Client: My target is a Nudix hydrolase domain-containing protein from Cytophagales, possibly just one domain of it: MKKPNIKKDIIDNFGNRLRTRVNGLLIQDNKLLMIKHQMGNDHWFWNVPGGGMQFGQDAKENLQREFMEETGLGIDVGDYLFVHEFLEPPLHAIELFFEVSQTNGKLEVGIDPELDTNNQVIEEVKFLSIEEIKKIPSHQKHALFGRINSLKDVRIWKGYFNFGNKCIK

The starting design is a 66-residue minibinder: MSEVMERLIKKMAKAFPKNQERLARFFLSMMRRRAKLGMSEKNFDKAFTKAADKFMEELKEEEEEQ

How does it sit?

Consultant: Every structure and effect here comes from computed predictions, not measurements. The binder's first helix lies against target Ile6, Lys7 and Ile10. Its second runs past target Phe14 and Leu91, with binder Lys36 pairing with target Glu66 and Glu70. A loop and the third helix cover target Met39, Phe45 and His139.

Client: The first round combines R32L and M39L. Binder Arg32 rests on target Phe14, and binder Met39 on target Met39 and Phe45. Is predicted binding better, worse or the same?

Consultant: Worse. The variant has no reliable placement, so neither leucine can be judged separately. The starting design remains the incumbent, our best so far.

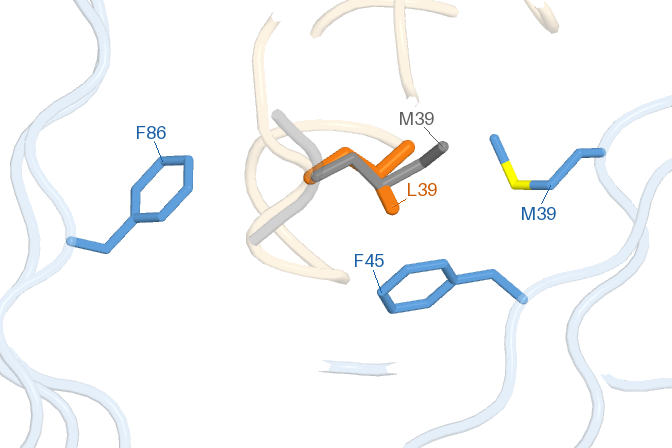
M39L beside target Met39, Phe45 and Phe86, with the old side chain gray, the new one orange and target residues blue. Only one of the repeated predictions is pictured each time, with dashes for its possible hydrogen bonds; the text counts only contacts that most of the models share.

Client: Next come A35G, L37M and A47R. Ala35 touches target Phe14, Leu91 and Arg21; Leu37 touches target His37, Met39 and Phe45; Ala47 touches target Met39 and His43. Rate them as positive, negative or null for predicted affinity.

Consultant: Strongly negative, most likely. No dependable pose emerges. Glycine may loosen the helix and arginine may crowd the target, but the mutations cannot be separated.

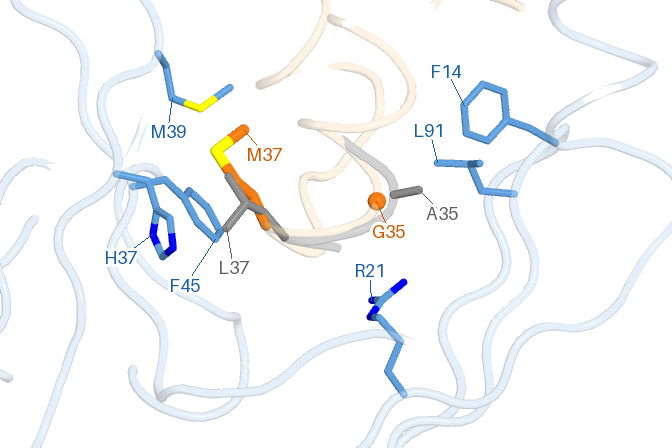
L37M and A35G laid onto the earlier design's pose, near target Phe14, Arg21, His37 and Phe45.

Client: Binder Glu41 only grazes target Glu88. Does E41D compromise recognition?

Consultant: No, predicted recognition improves, and this becomes the incumbent. Asp41 sits near the like charge of Glu88, so its own contacts don't explain the gain. A subtle repositioning might: binder Met1 gains a backbone hydrogen bond with target Pro89, and Lys36 now meets target Gly51 and Asp112.

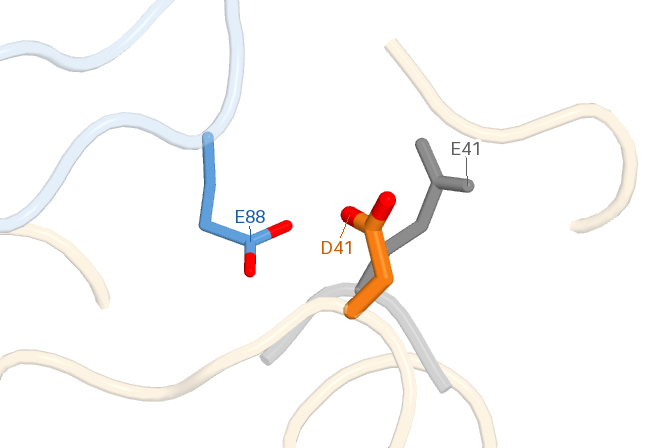
E41D next to target Glu88.

Client: Quick question: does A47K, at the alanine against target Met39 and His43, make it bind better?

Consultant: No, it is predicted to bind far worse, and its position becomes uncertain. Together with the earlier arginine variant, this suggests the spot cannot take a long, positive side chain.

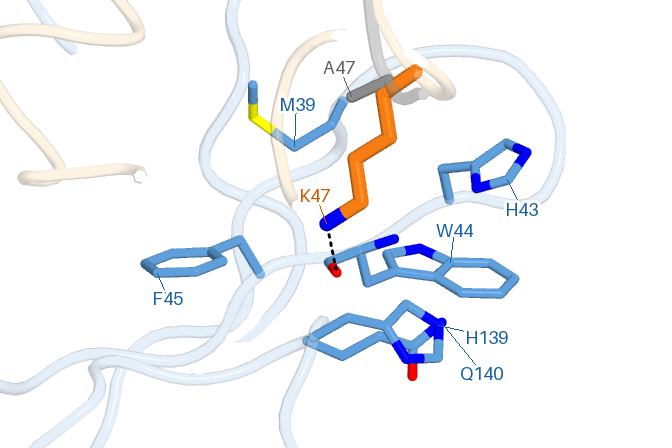
A47K near target Met39, His43 and Phe45.

Client: R32I replaces the arginine lying on target Phe14. Better, worse or the same as the incumbent?

Consultant: Far worse in the prediction, with no trustworthy pose. Like the leucine before it, isoleucine lacks arginine's reach and charge, which may matter with target Glu114 nearby.

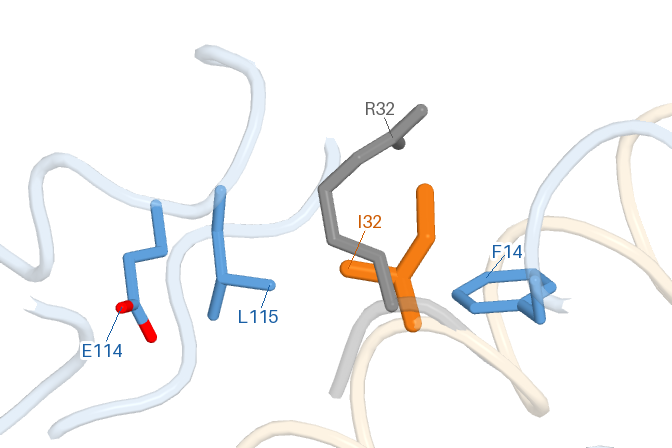
R32I with target Phe14, Glu114 and Leu115.

Client: Now rate M5I with L37H. Met5 brushes target Ile10; Leu37 sits against target His37 and Phe45, with a backbone hydrogen bond to target Asn47.

Consultant: Negative for predicted affinity, most likely. The complex is poorly defined. Polar histidine may suit that aromatic patch less than leucine does, though M5I could contribute.

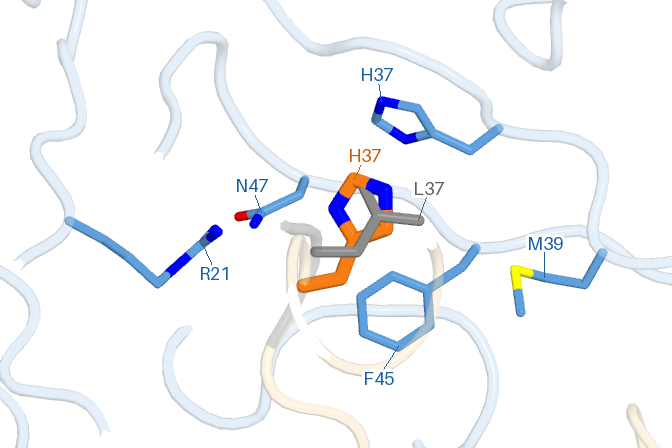
L37H among target His37, Phe45 and Asn47.

Client: Binder Glu6 forms a salt bridge with target Lys7, and Arg32 still lies on target Phe14. Do E6R and R32Y compromise recognition?

Consultant: Yes, predicted recognition suffers. Arg6 loses the bridge and hardly reaches Lys7. Tyr32 keeps Phe14, adds target Leu115 and hydrogen-bonds to target Asp112 and Glu114, while binder Lys36 leaves target Gly51. Either charge change could be responsible; extra contacts alone don't make a better design.

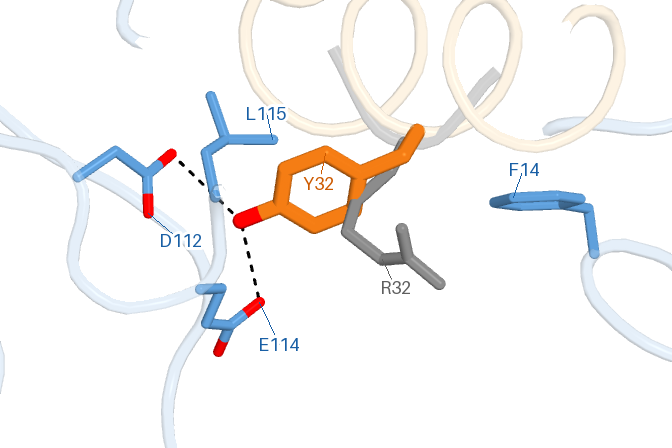
R32Y with target Phe14, Asp112, Glu114 and Leu115.

Client: Do M39W and N43F improve binding? Binder Met39 contacts target Met39 and Phe45; Asn43 contacts Phe45 too and hydrogen-bonds to the backbone of target His139.

Consultant: No, it is expected to bind worse, and no clear arrangement emerges. The rings may be too bulky, and phenylalanine's side chain cannot hydrogen-bond as asparagine's does.

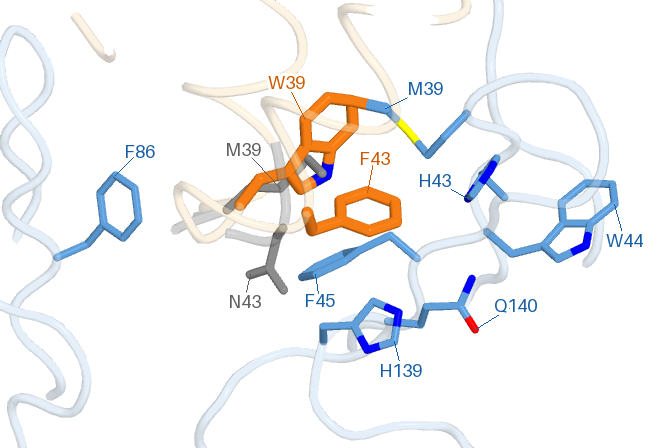
N43F and M39W around target Met39, Phe45 and His139.

Client: For M30I with S40R, Met30 skims target Met39, while Ser40 skims target Phe86 and Glu88. Better, worse or the same?

Consultant: About the same in the model, so the incumbent stays. Ile30 has no lasting contact. Arg40 forms a salt bridge with Glu88, lies against Phe86, and hydrogen-bonds to target His84 and the backbone of target Phe163. These contacts don't explain the lack of a net gain.

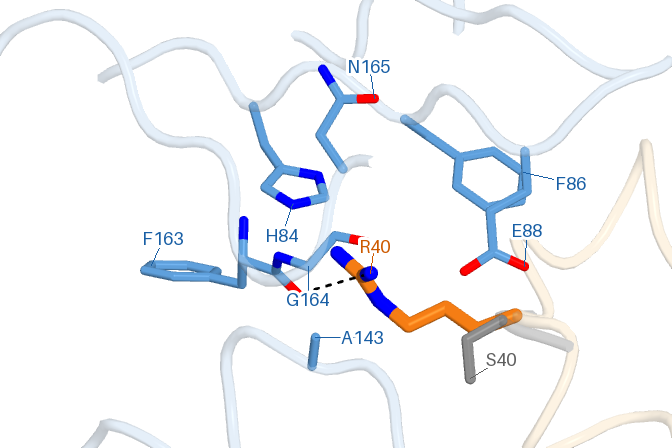
S40R near target His84, Phe86, Glu88 and Phe163.

Client: Rate E21Y with A35E. Binder Glu21 has no stable contact, and Ala35 nestles against target Phe14 and Leu91.

Consultant: Positive for predicted affinity, most likely, and both mutations enter the incumbent. Tyr21 lies on target Pro4 and hydrogen-bonds to the backbone of target Lys2. Glu35 retains alanine's contacts and adds salt bridges to target Arg17 and Arg19, a plausible charge match. This round alone cannot divide the credit.

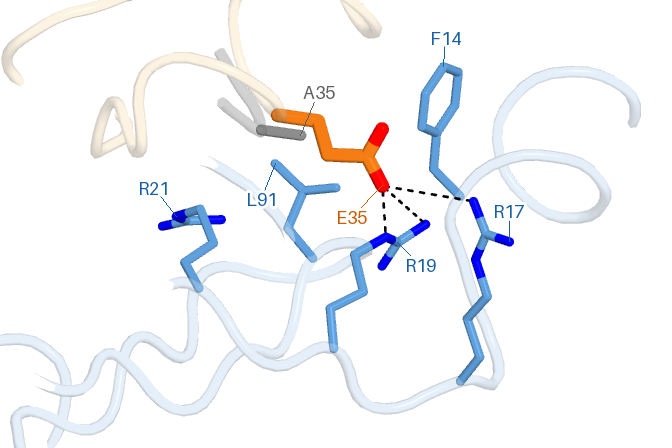
A35E with target Phe14, Arg17, Arg19 and Leu91.

Client: Binder Arg34 currently leans on target Leu91. Does R34Q compromise recognition?

Consultant: No, predicted recognition is essentially unaffected, and we keep arginine. Gln34 also leans on Leu91, suggesting that a flexible chain suffices here, even though binder Asn43 and Ala47 lose contact with target Lys141 and His43, respectively.

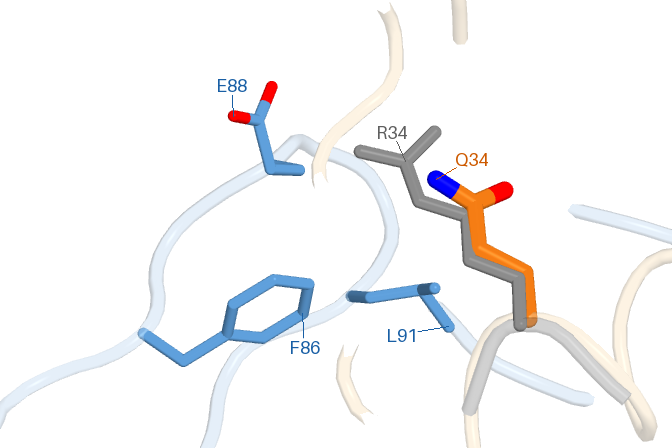
R34Q beside target Phe86, Glu88 and Leu91.

Client: Does R34F, at that same contact with target Leu91, bind better?

Consultant: No, predicted binding drops. Phe34 only brushes target Leu91 and Met39, and binder Leu37 and Asn43 lose hydrogen bonds to target Asn47 and Lys141. A rigid ring probably fits less well than arginine or glutamine.

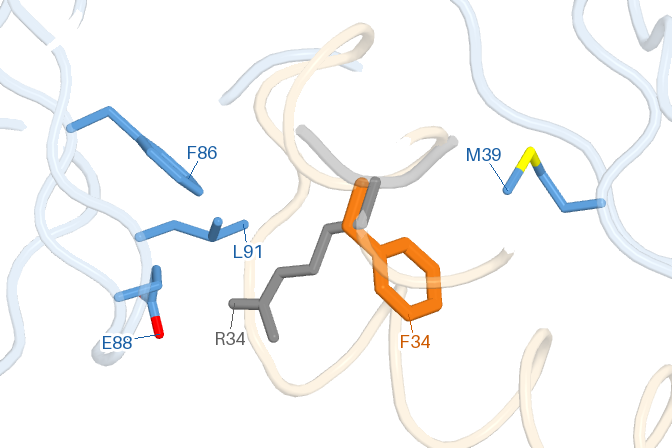
R34F near target Met39, Phe86 and Leu91.

Client: Y21S removes the tyrosine touching target Lys2 and Pro4. Better, worse or the same?

Consultant: The same, as modelled, although Ser21 makes no lasting contact. Tyrosine stays but looks dispensable, which points to A35E as the source of their joint gain.

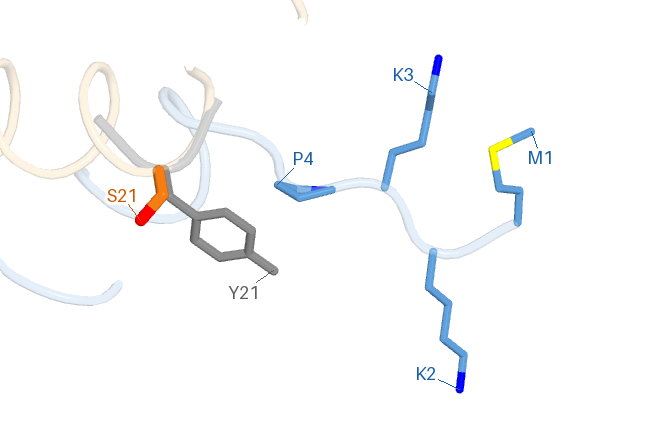
Y21S opposite target Lys2, Lys3 and Pro4.

Client: Rate E6I with R33A. Glu6 pairs with target Lys7; Arg33 lies along target Met39 and Val121 and hydrogen-bonds to target Asn119.

Consultant: Strongly negative for predicted affinity, most likely. Ile6 loses touch with the target, and Ala33 merely grazes target Met39 and Leu115. Binder Met1 and Tyr21 also lose contacts, and Arg32 approaches the like charge of target Arg19. Lost reach at position 33 is a plausible cause, but it isn't isolated.

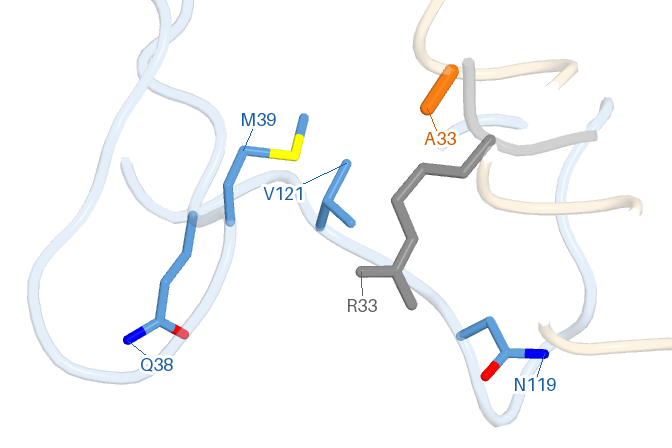
R33A with target Met39, Asn119 and Val121.

Client: Binder Glu35 bridges target Arg17 and Arg19 and touches target Phe14 and Leu91. Does E35F compromise recognition?

Consultant: Yes, severely, according to the prediction. Phe35 finds target Arg19, Arg21, Phe86, Leu91 and Ala93, but the salt bridges vanish, as do hydrogen bonds from binder Leu37 and Asn43. This site apparently rewards negative charge and tolerates bulk poorly.

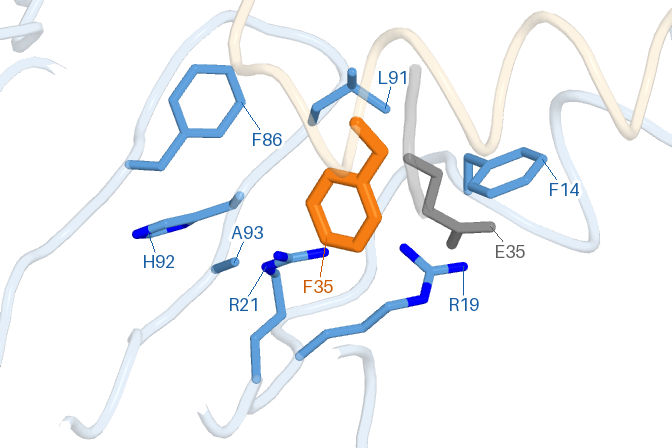
E35F among target Arg19, Arg21, Phe86 and Leu91.

Client: Do Q20L and R33K improve binding? Gln20 rests on target Lys3 and Pro4, and Arg33 contacts target Met39, Asn119 and Val121.

Consultant: Yes, predicted binding goes up, giving a new incumbent. Leu20 covers the same residues with a more hydrophobic side chain. Lys33 keeps Val121 and the hydrogen bond to Asn119, and binder Leu37 now reaches Val121 too. Either mutation might make the fit snugger.

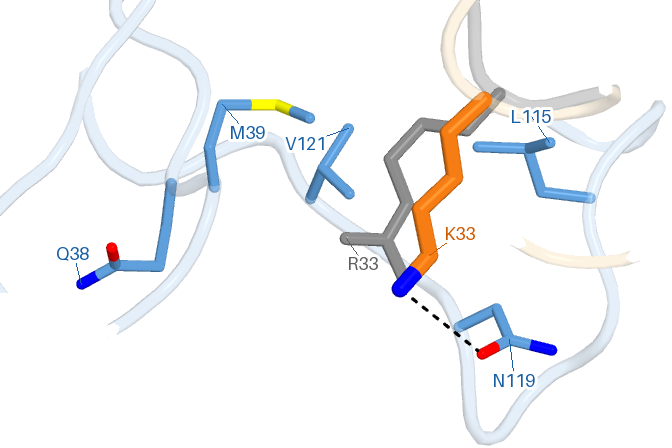
R33K with target Leu115, Asn119 and Val121.

Client: Now K10D, A13E and G38N. Binder Lys10 and Ala13 have no regular contacts; Gly38 lightly touches target Arg21, Phe45, Phe86, Glu95 and His142. Better, worse or the same?

Consultant: Better in the model, and all three carry forward. Asp10 takes over the salt bridge to target Lys7 from Glu6, and Glu13 meets target Ile6. Asn38 hydrogen-bonds to target Arg19 and Glu95 and rests against Arg21 and Phe86, apparently filling space that glycine leaves empty. Their individual shares are unknown.

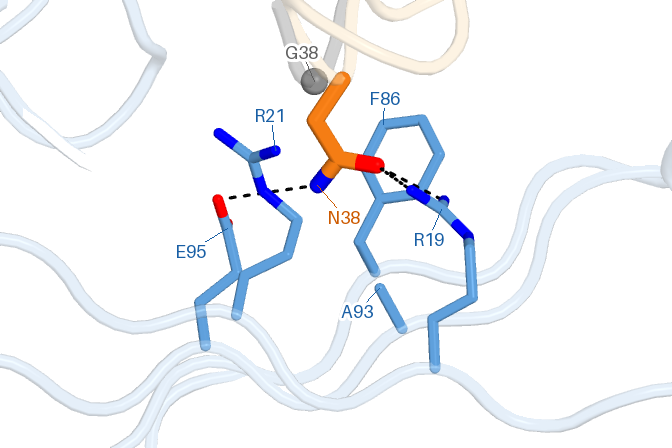
G38N with target Arg19, Arg21, Phe86 and Glu95.

Client: Rate R34Q, N38G and S40G together. Arg34 now pairs with target Glu88 besides touching target Leu91, Asn38 has the contacts you just described, and Ser40 grazes target Phe86 and Glu88.

Consultant: Negative for predicted affinity, most likely. Gln34 keeps Leu91 but loses the salt bridge, and both glycines make only faint contact. R34Q was neutral earlier, which hints at the lost Asn38 bonds or a floppier loop, though Arg34 then had no bridge to lose.

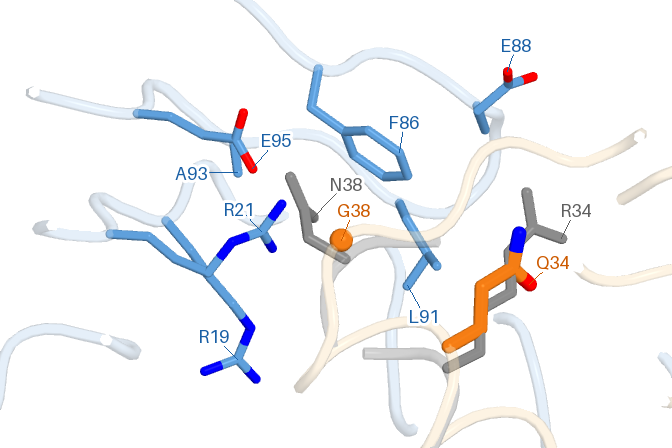
N38G and R34Q near target Arg19, Glu88, Leu91 and Glu95.

Client: Binder Asn43 touches target Phe45 and hydrogen-bonds to the backbone of target His139 and Lys141. Does N43A compromise recognition?

Consultant: Yes, predicted recognition is compromised. Ala43 touches Phe45 and His139 without those bonds, and binder Leu37, Lys42 and Phe44 also lose contacts. As the phenylalanine variant hinted, this spot probably wants a compact hydrogen-bond donor.

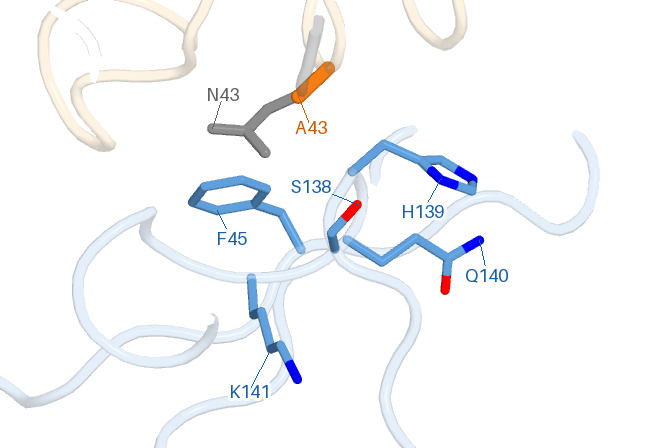
N43A beside target Phe45, His139 and Lys141.

Client: Which design is best overall?

Consultant: The one carrying K10D, A13E, Q20L, E21Y, R33K, A35E, G38N and E41D. It is predicted to bind far better than the start, with a confidently modelled interface: MSEVMERLIDKMEKAFPKNLYRLARFFLSMMRKREKLNMSDKNFDKAFTKAADKFMEELKEEEEEQ

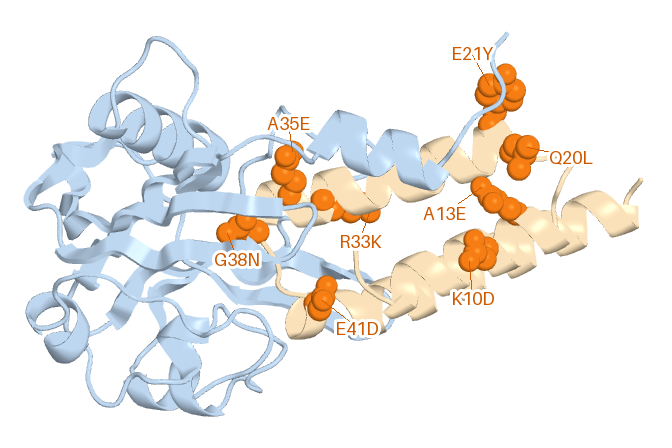
The whole final complex, with the target pale blue, the binder pale orange and side chains that differ from the start as orange spheres.

Client: So what does this target want from a binder?

Consultant: The predictions favor a hydrophobic core with well-matched polar side chains around it. Binder Phe27, Leu28 and Met31 cover target Ile6, Ile10 and Phe14, while Lys36 meets an acidic cluster including target Glu66 and Glu70, though none of these binder positions is varied here.

Single mutations give the clearest preferences: glutamate at binder position 35 facing target Arg17 and Arg19, arginine at 32, a flexible chain at 34, aspartate at 41, asparagine at 43 for the target's backbone, and a small residue at 47. Combined mutations more tentatively support an acid near target Lys7, leucine at 20, lysine at 33, asparagine at 38, and keeping Leu37 and Met39 against target Phe45. Position 21 looks permissive.

The predictions argue against phenylalanine at 34 or 35, isoleucine at 32, long positive side chains at 47, and trimming away the hydrogen bonds at 43.